Student: What is the target, and where is its site?

Tutor: It is a Roadblock/LAMTOR2 domain-containing protein from Nitrosotalea, possibly just one domain. The site spans strands and neighboring helices and loops. The structures here are models, so every effect on binding is a prediction.

Student: The target sequence is MEIDPKIRFATIFDMTGQVLFSAHREGVVNLLSPEESQKSLHLAINAWKSRNEVSDKIGKGKYALVEYEKLKRITMPLDSEHILYITTDVEADHGPIIYRALRLKHDALHTPEGMP

The starting antibody Fv, numbered sequentially along each chain, is VH: QVQLVQSGAEVKKPGASVKVSCKASGYTRKDPQSSWVRQAPGQGIEWMGWIIALFRLKNYAQKVQGRVTMTTDRSTSTAYMDLRSLRSDDTAVYYCARSPNVKNPGGSDARSMDVWGQGTTVTVSS VL: DVVMTQSPLSLPVTLGQPASISCRSSQSLLDQFGNILLNWFQQRPGQSPRRLIYKASNRDSGVPDRFSGSGSGTDFTLKISRVEAEDVGFYYCMQNHHLSYTFGGGTKVEIK

A model of the two together, with the target as the first chain:
Amino acid sequence: MEIDPKIRFATIFDMTGQVLFSAHREGVVNLLSPEESQKSLHLAINAWKSRNEVSDKIGKGKYALVEYEKLKRITMPLDSEHILYITTDVEADHGPIIYRALRLKHDALHTPEGMP
Amino acid sequence: QVQLVQSGAEVKKPGASVKVSCKASGYTRKDPQSSWVRQAPGQGIEWMGWIIALFRLKNYAQKVQGRVTMTTDRSTSTAYMDLRSLRSDDTAVYYCARSPNVKNPGGSDARSMDVWGQGTTVTVSS
Amino acid sequence: DVVMTQSPLSLPVTLGQPASISCRSSQSLLDQFGNILLNWFQQRPGQSPRRLIYKASNRDSGVPDRFSGSGSGTDFTLKISRVEAEDVGFYYCMQNHHLSYTFGGGTKVEIK
């Protein structure tokens, strides 16, 4: 949410679908039903499982972007067990959002545990 | 099976600081949310903040923002809460809590305070 | 912050009779996935809090079935179908829908 004001939702979940962190922009209404949102979450999990099956051949996946007419969705593995799931306004500039998200992921991996 | 054991009681003077520890045993997840609350004598429960150390995410209650630091040491499975510039109204029992250890437990929320420590009494008196 | 308002503040009950505790939030606790992020905690005298109910209506493991939670939106209820002596203590609602969690003021349950 602090990365870009056009982010609608930001969620971190594990590969079982359990939510560990979620934030939303104030006043945003989810365009999907709760059932559709749950289905989309599990589809993202399954898609990343499939992408991981070929990572030995073509390298690990870095992110996926789906651009709809009304919104954008970005998914990114944070580690082997966690996915970052971002929904933005369609007018959002996804390039800087993806770049900053990848930078935050890199910084988290290269900073020793317990540091402020 | 999961147990959270907190450090012992503290007596402090105004202006000092206190650091409370919370060691987990039997906890197997690497992605826990660790939370801290406090309860003044005869009062209700007040949330102080949470940390998800794995992702370097934290959020503190506004009332203690600027005076509190929450950290973890994953090698010892220990969470810490450091409260500075103590005042008499910081006198309370401080509790740590952790998110559920069980993955995919039919609708469980990994942000909830499932397991609680025994509490640490901090007394701030002049 | 989301304000959580509990009523009553004190609830004297007769053993074996039902009890009902109300909690109201200043904002909806419904998330984008349909979860209602409202929790109920029990604190027996001299003990740490214990989670009873999560997601408004789901009992934790080991919680007796005489405890039930209900509600949606901003109005929530914890019910004890038949109060037992061990149910004496304080009960708190808590929301974790917002990043800053908030507790209700608490309800003291005691035997008449």

What does heavy K58F/A110V with light D31S do?

Tutor: Heavy Ala110 rests on target Gln18 and Leu20; the other two lack steady contacts. The mutant ranks better and becomes the incumbent. Val110 keeps Leu20, while Phe58 and Ser31 only graze the target. The pose shifts, bringing heavy Ile52 onto target Phe21 and separating target Asp14 from both heavy Arg29 and heavy Asp31. Losing the like-charge pairing may help, though a salt bridge goes too.

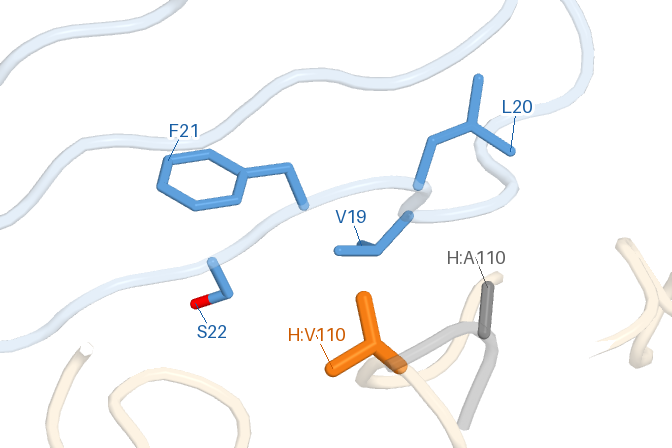
Heavy A110V near target Leu20 and Phe21, with the old binder overlaid on the new pose, the old side chain gray, the new orange and target residues blue. Only one of the repeated predictions is pictured each time, with dashes for its possible hydrogen bonds; the discussion ignores those that don't recur across predictions.

Student: And heavy D31Y/F55Y/N104S?

Tutor: Asp31 hydrogen-bonds to target His82, Phe55 lies against target Ile12, Leu78 and His82, and Asn104 brushes target Gln18. The calculation disfavors this mutant. Tyr55 hydrogen-bonds to Asp79 and His82, and Ser104 makes a backbone hydrogen bond with Gln18, but Tyr31 loses contact and heavy Leu57 leaves target Leu104. The new bonds apparently fail to repay those losses.

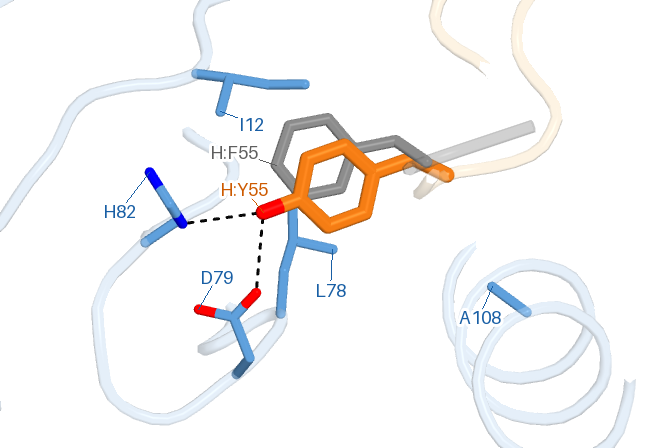
Heavy F55Y among target Ile12, Leu78, Asp79 and His82.

Student: What about heavy R56G/N101G with light Q32E/H97Y?

Tutor: Heavy Arg56 leans on target Asp107 and Ala108, while Asn101 scarcely reaches the target. Light Gln32 touches target Phe9, Thr11, His24, Asn30 and Ser37, and light His97 meets His24. Binding is predicted to be tighter, so all four substitutions stay. Glu32 hydrogen-bonds to Ser37, Tyr97 pairs backbones with His24, and light Leu30 and Ser31 gain backbone hydrogen bonds with Asn30. The glycines touch little, suggesting better-seated light loops as the reason.

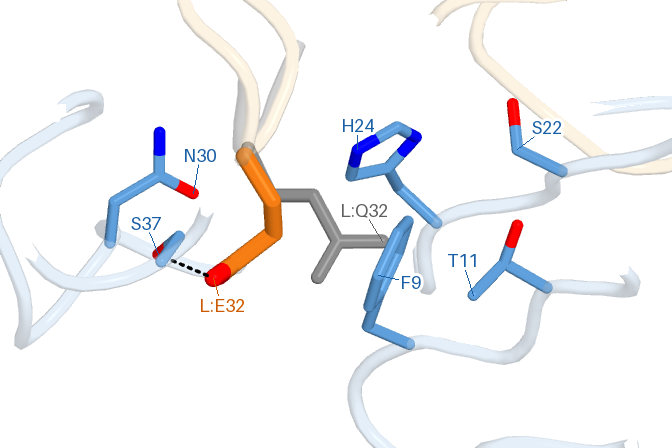
Light Q32E near target Phe9, His24, Asn30 and Ser37.

Student: Next is heavy F55W/K103L with light Y97R.

Tutor: Phe55 occupies its Ile12 and Leu78 patch, Lys103 skims target Gln18, and Tyr97 holds target His24. By the model, this mutant is far less likely to bind. No reliable pose emerges, so contacts cannot explain it, although two aromatic contact residues change at once.

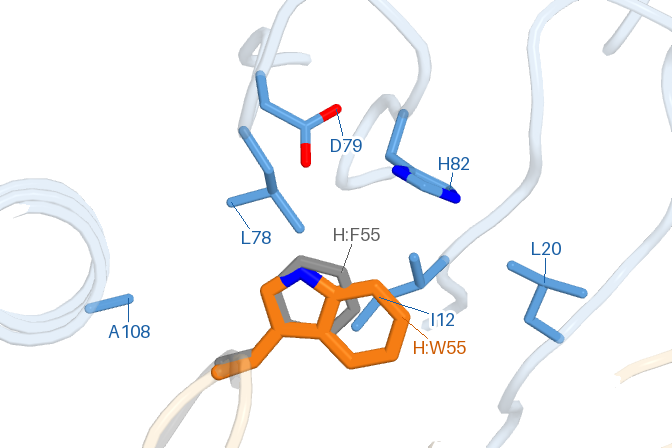
Heavy F55W beside target Ile12, Leu78 and His82.

Student: How does heavy W50L/G56I/D109S with light F33H fare?

Tutor: Heavy Trp50 covers target Phe21, while Gly56 and Asp109 touch only lightly. Light Phe33 nestles among target Phe9, Thr11, Val19, Ser37, Gln38 and Leu41. The mutant ranks far worse, and its placement is uncertain. Smaller leucine and more polar histidine may cover those nonpolar surfaces poorly.

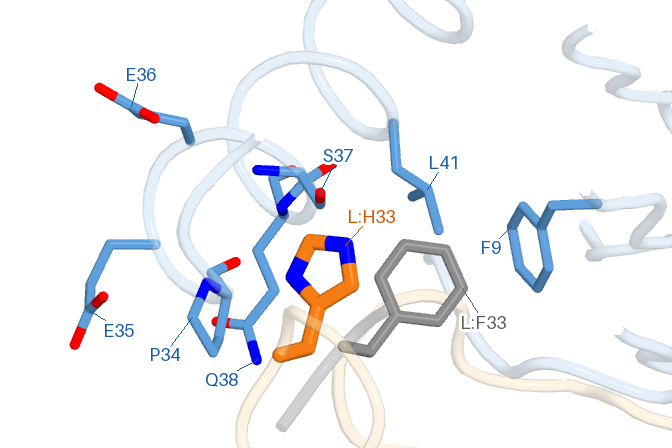
Light F33H overlaid on the earlier pose, near target Phe9, Ser37, Gln38 and Leu41.

Student: And heavy F55V/V102D/V110M?

Tutor: Besides Phe55 in its patch, Val102 has a backbone hydrogen bond with target Gln18, and Val110 contacts target Leu20 and Phe21. Predicted binding is much weaker. Asp102 keeps its bond and Met110 adds target Val19, but Val55 retains only Leu78. Valine is probably too short to span the patch, though it is not changed alone.

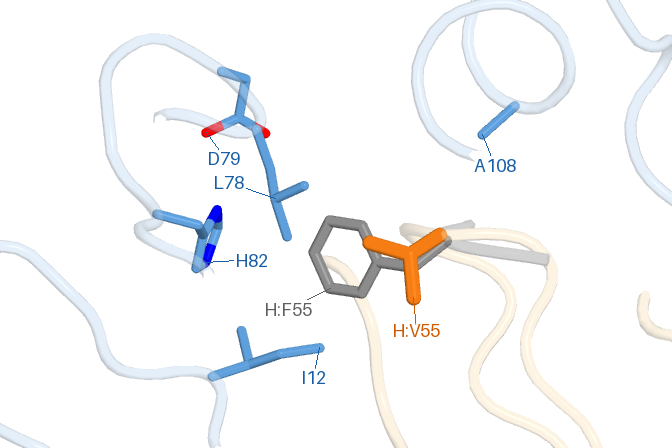
Heavy F55V with target Ile12, Leu78 and His82.

Student: What happens with heavy G56A and light E32Y/L37N/L99H?

Tutor: Heavy Gly56 and light Leu37 are marginal contacts. Glu32 bonds to target His24 and Ser37, and Leu99 sits on target Ile3, Phe21 and Ala23. The calculation strongly disfavors the combination and gives no dependable pose. Tyrosine might crowd the Ser37 region, and histidine might suit Leu99's greasy surroundings badly.

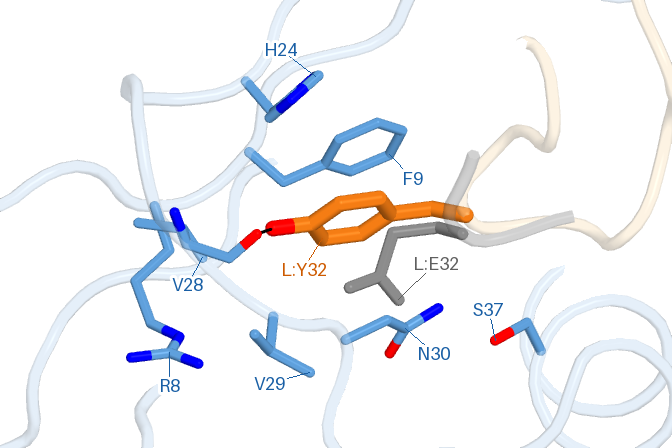
Light E32Y near target Phe9, His24 and Ser37.

Student: Consider heavy F55W/L57I with light L99G.

Tutor: Phe55 and Leu99 sit as before, and Leu57 touches target Met1 and Leu104. This ranks far below the incumbent. Trp55 keeps phenylalanine's partners, but Ile57 only grazes Ile12 and Gly99 only Ala23. Losing both leucines' hydrophobic packing is the likelier cause, though tryptophan is not cleared.

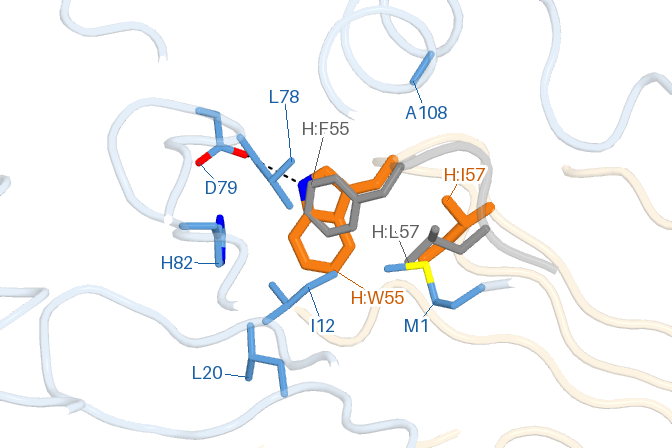
Heavy F55W/L57I near target Met1, Ile12, Leu78 and His82.

Student: What of light L30V/L37F?

Tutor: Leu30 makes a backbone hydrogen bond with target Asn30, and Leu37 just reaches target Ser22 and His24. The model finds binding much less likely and cannot settle on a pose. Those slight contacts explain little; perhaps the leucines shape the loop carrying Glu32 and Phe33.

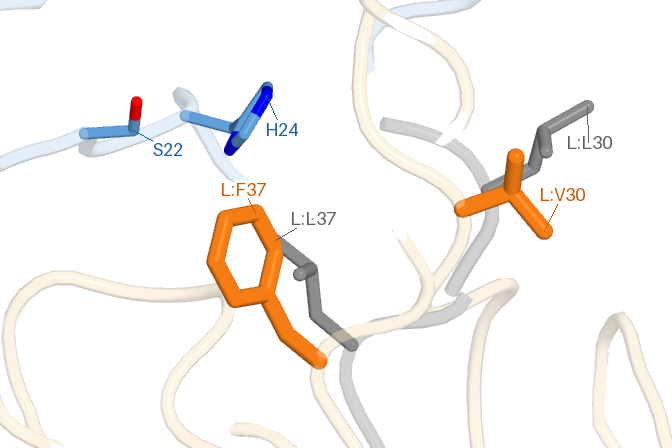
Light L30V/L37F beside target Ser22 and His24.

Student: And light E32K/F33Y?

Tutor: Both touch target Phe9 and Ser37, with Phe33 also reaching Val19 and Leu41. The pair is heavily disfavored, with no trustworthy pose. Reversing the charge could upset the hydrogen bonding, or the added hydroxyl could fit poorly in Phe33's pocket.

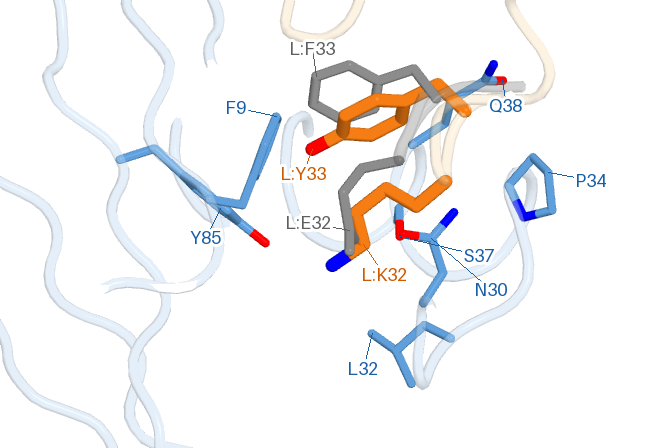
Light E32K/F33Y overlaid on the earlier pose, near target Phe9, Asn30, Ser37 and Gln38.

Student: How about heavy R29W/L57R/D109F/V110P?

Tutor: Arg29 has no steady partner and Asp109 hardly any. Leu57 contacts target Met1 and Leu104, and Val110 target Leu20 and Phe21. The mutant is predicted to bind far more weakly. Arg57 keeps its neighbors and adds a salt bridge with target Glu2, but Pro110 loses Leu20, light Leu99 trades target Ile3 for Met1, and the new aromatics find almost nothing. Proline may distort its loop.

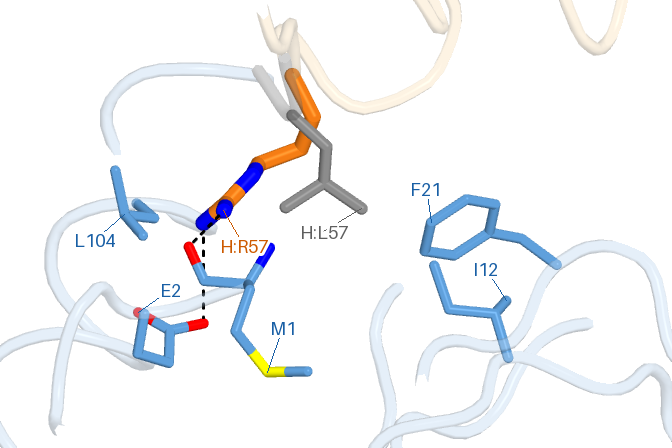
Heavy L57R near target Met1, Glu2 and Leu104.

Student: Then heavy V102D with light Y97H?

Tutor: Val102 has its backbone bond with target Gln18, and Tyr97 pairs with target His24. This ranks worse. His97 preserves the His24 contacts, whereas Asp102 loses Gln18. Aspartate kept that bond in the earlier disfavored mutant, so the cost may lie in the charge itself or in losing tyrosine.

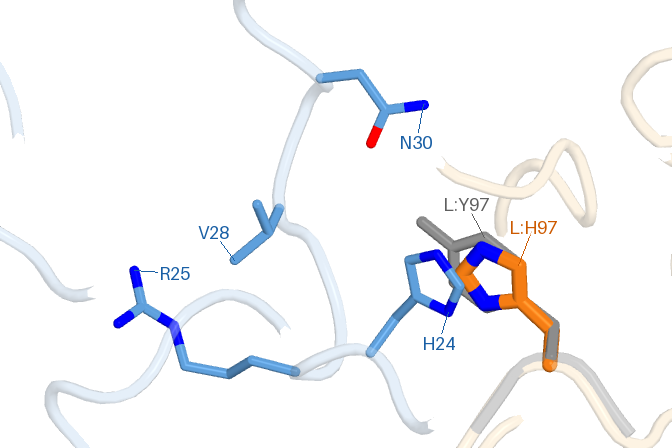
Light Y97H beside target His24 and Arg25.

Student: What does heavy D31S/G107S do?

Tutor: Neither residue touches the target steadily in the incumbent. The calculation favors this mutant, which takes over. Ser31 remains unengaged, but Ser107 pairs backbones with target Val19. Heavy Asn104, Gly106 and Ser108 gain hydrogen bonds with target Gln18, Thr16 and Gln38 respectively, although heavy Val110 leaves Leu20 and light Phe33 loses its bond with Gln38. Serine may steady CDR-H3 by replacing flexible glycine.

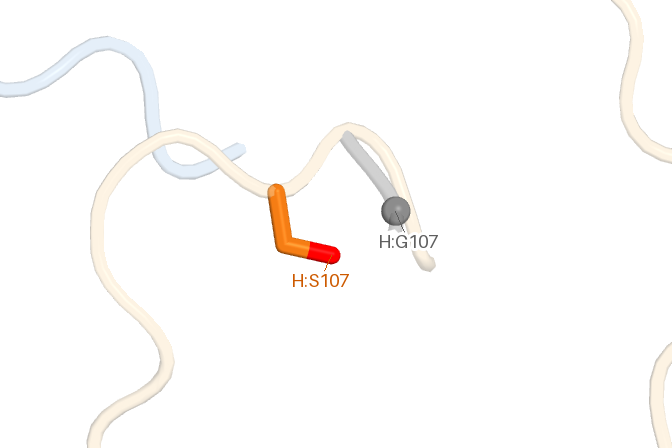
Heavy G107S, with no target residue close enough to be drawn.

Student: And heavy S34A/L54K/D109E?

Tutor: Ser34 makes no steady contact, Leu54 brushes target Ala108, and Asp109 target Val19. By the model, binding becomes less likely. Lys54 approaches target Asp79 without forming a salt bridge, Ala34 and Glu109 add nothing, and heavy Asn104 loses its bond with Gln18. A small disturbance of CDR-H3 may be responsible.

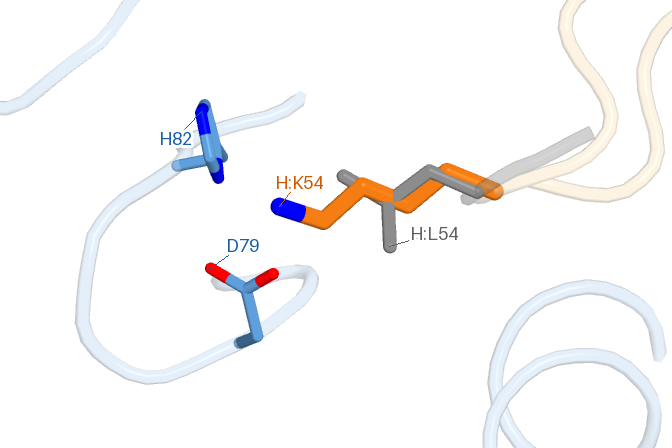
Heavy L54K near target Asp79 and His82.

Student: Which design is best overall?

Tutor: The one carrying heavy D31S/R56G/K58F/N101G/G107S/A110V and light D31S/Q32E/H97Y. It ranks far better than the start, with a confidently predicted interface.

Its sequence is VH: QVQLVQSGAEVKKPGASVKVSCKASGYTRKSPQSSWVRQAPGQGIEWMGWIIALFGLFNYAQKVQGRVTMTTDRSTSTAYMDLRSLRSDDTAVYYCARSPGVKNPGSSDVRSMDVWGQGTTVTVSS VL: DVVMTQSPLSLPVTLGQPASISCRSSQSLLSEFGNILLNWFQQRPGQSPRRLIYKASNRDSGVPDRFSGSGSGTDFTLKISRVEAEDVGFYYCMQNYHLSYTFGGGTKVEIK

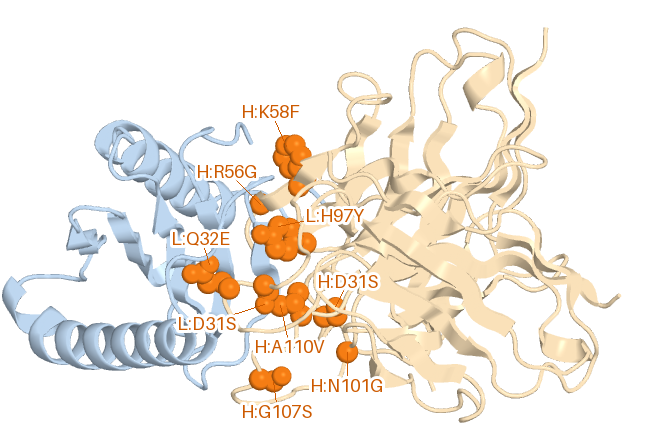
The whole final complex, with the target pale blue, the binder pale orange and side chains differing from the start as orange spheres.

Student: So what does this target want?

Tutor: The predictions favor nonpolar side chains on its hydrophobic patches: heavy Phe55 on target Ile12 and Leu78, heavy Leu57 on Met1 and Leu104, heavy Trp50, heavy Ile52 and light Leu99 around Phe21, and light Phe33 among Phe9, Val19 and Leu41.

They also favor hydrogen bonds, many involving backbone: light Glu32 with target Ser37, light Tyr97 with His24, light Leu30 and Ser31 with Asn30, and small polar CDR-H3 residues, including heavy Ser107, along Thr16, Gln18 and Val19.

They argue against shrinking the hydrophobic anchors or making them polar, putting tyrosine or lysine at light 32, aspartate at heavy 102, and disturbing light Leu30 and Leu37. Because the substitutions come in groups, each single preference remains an inference.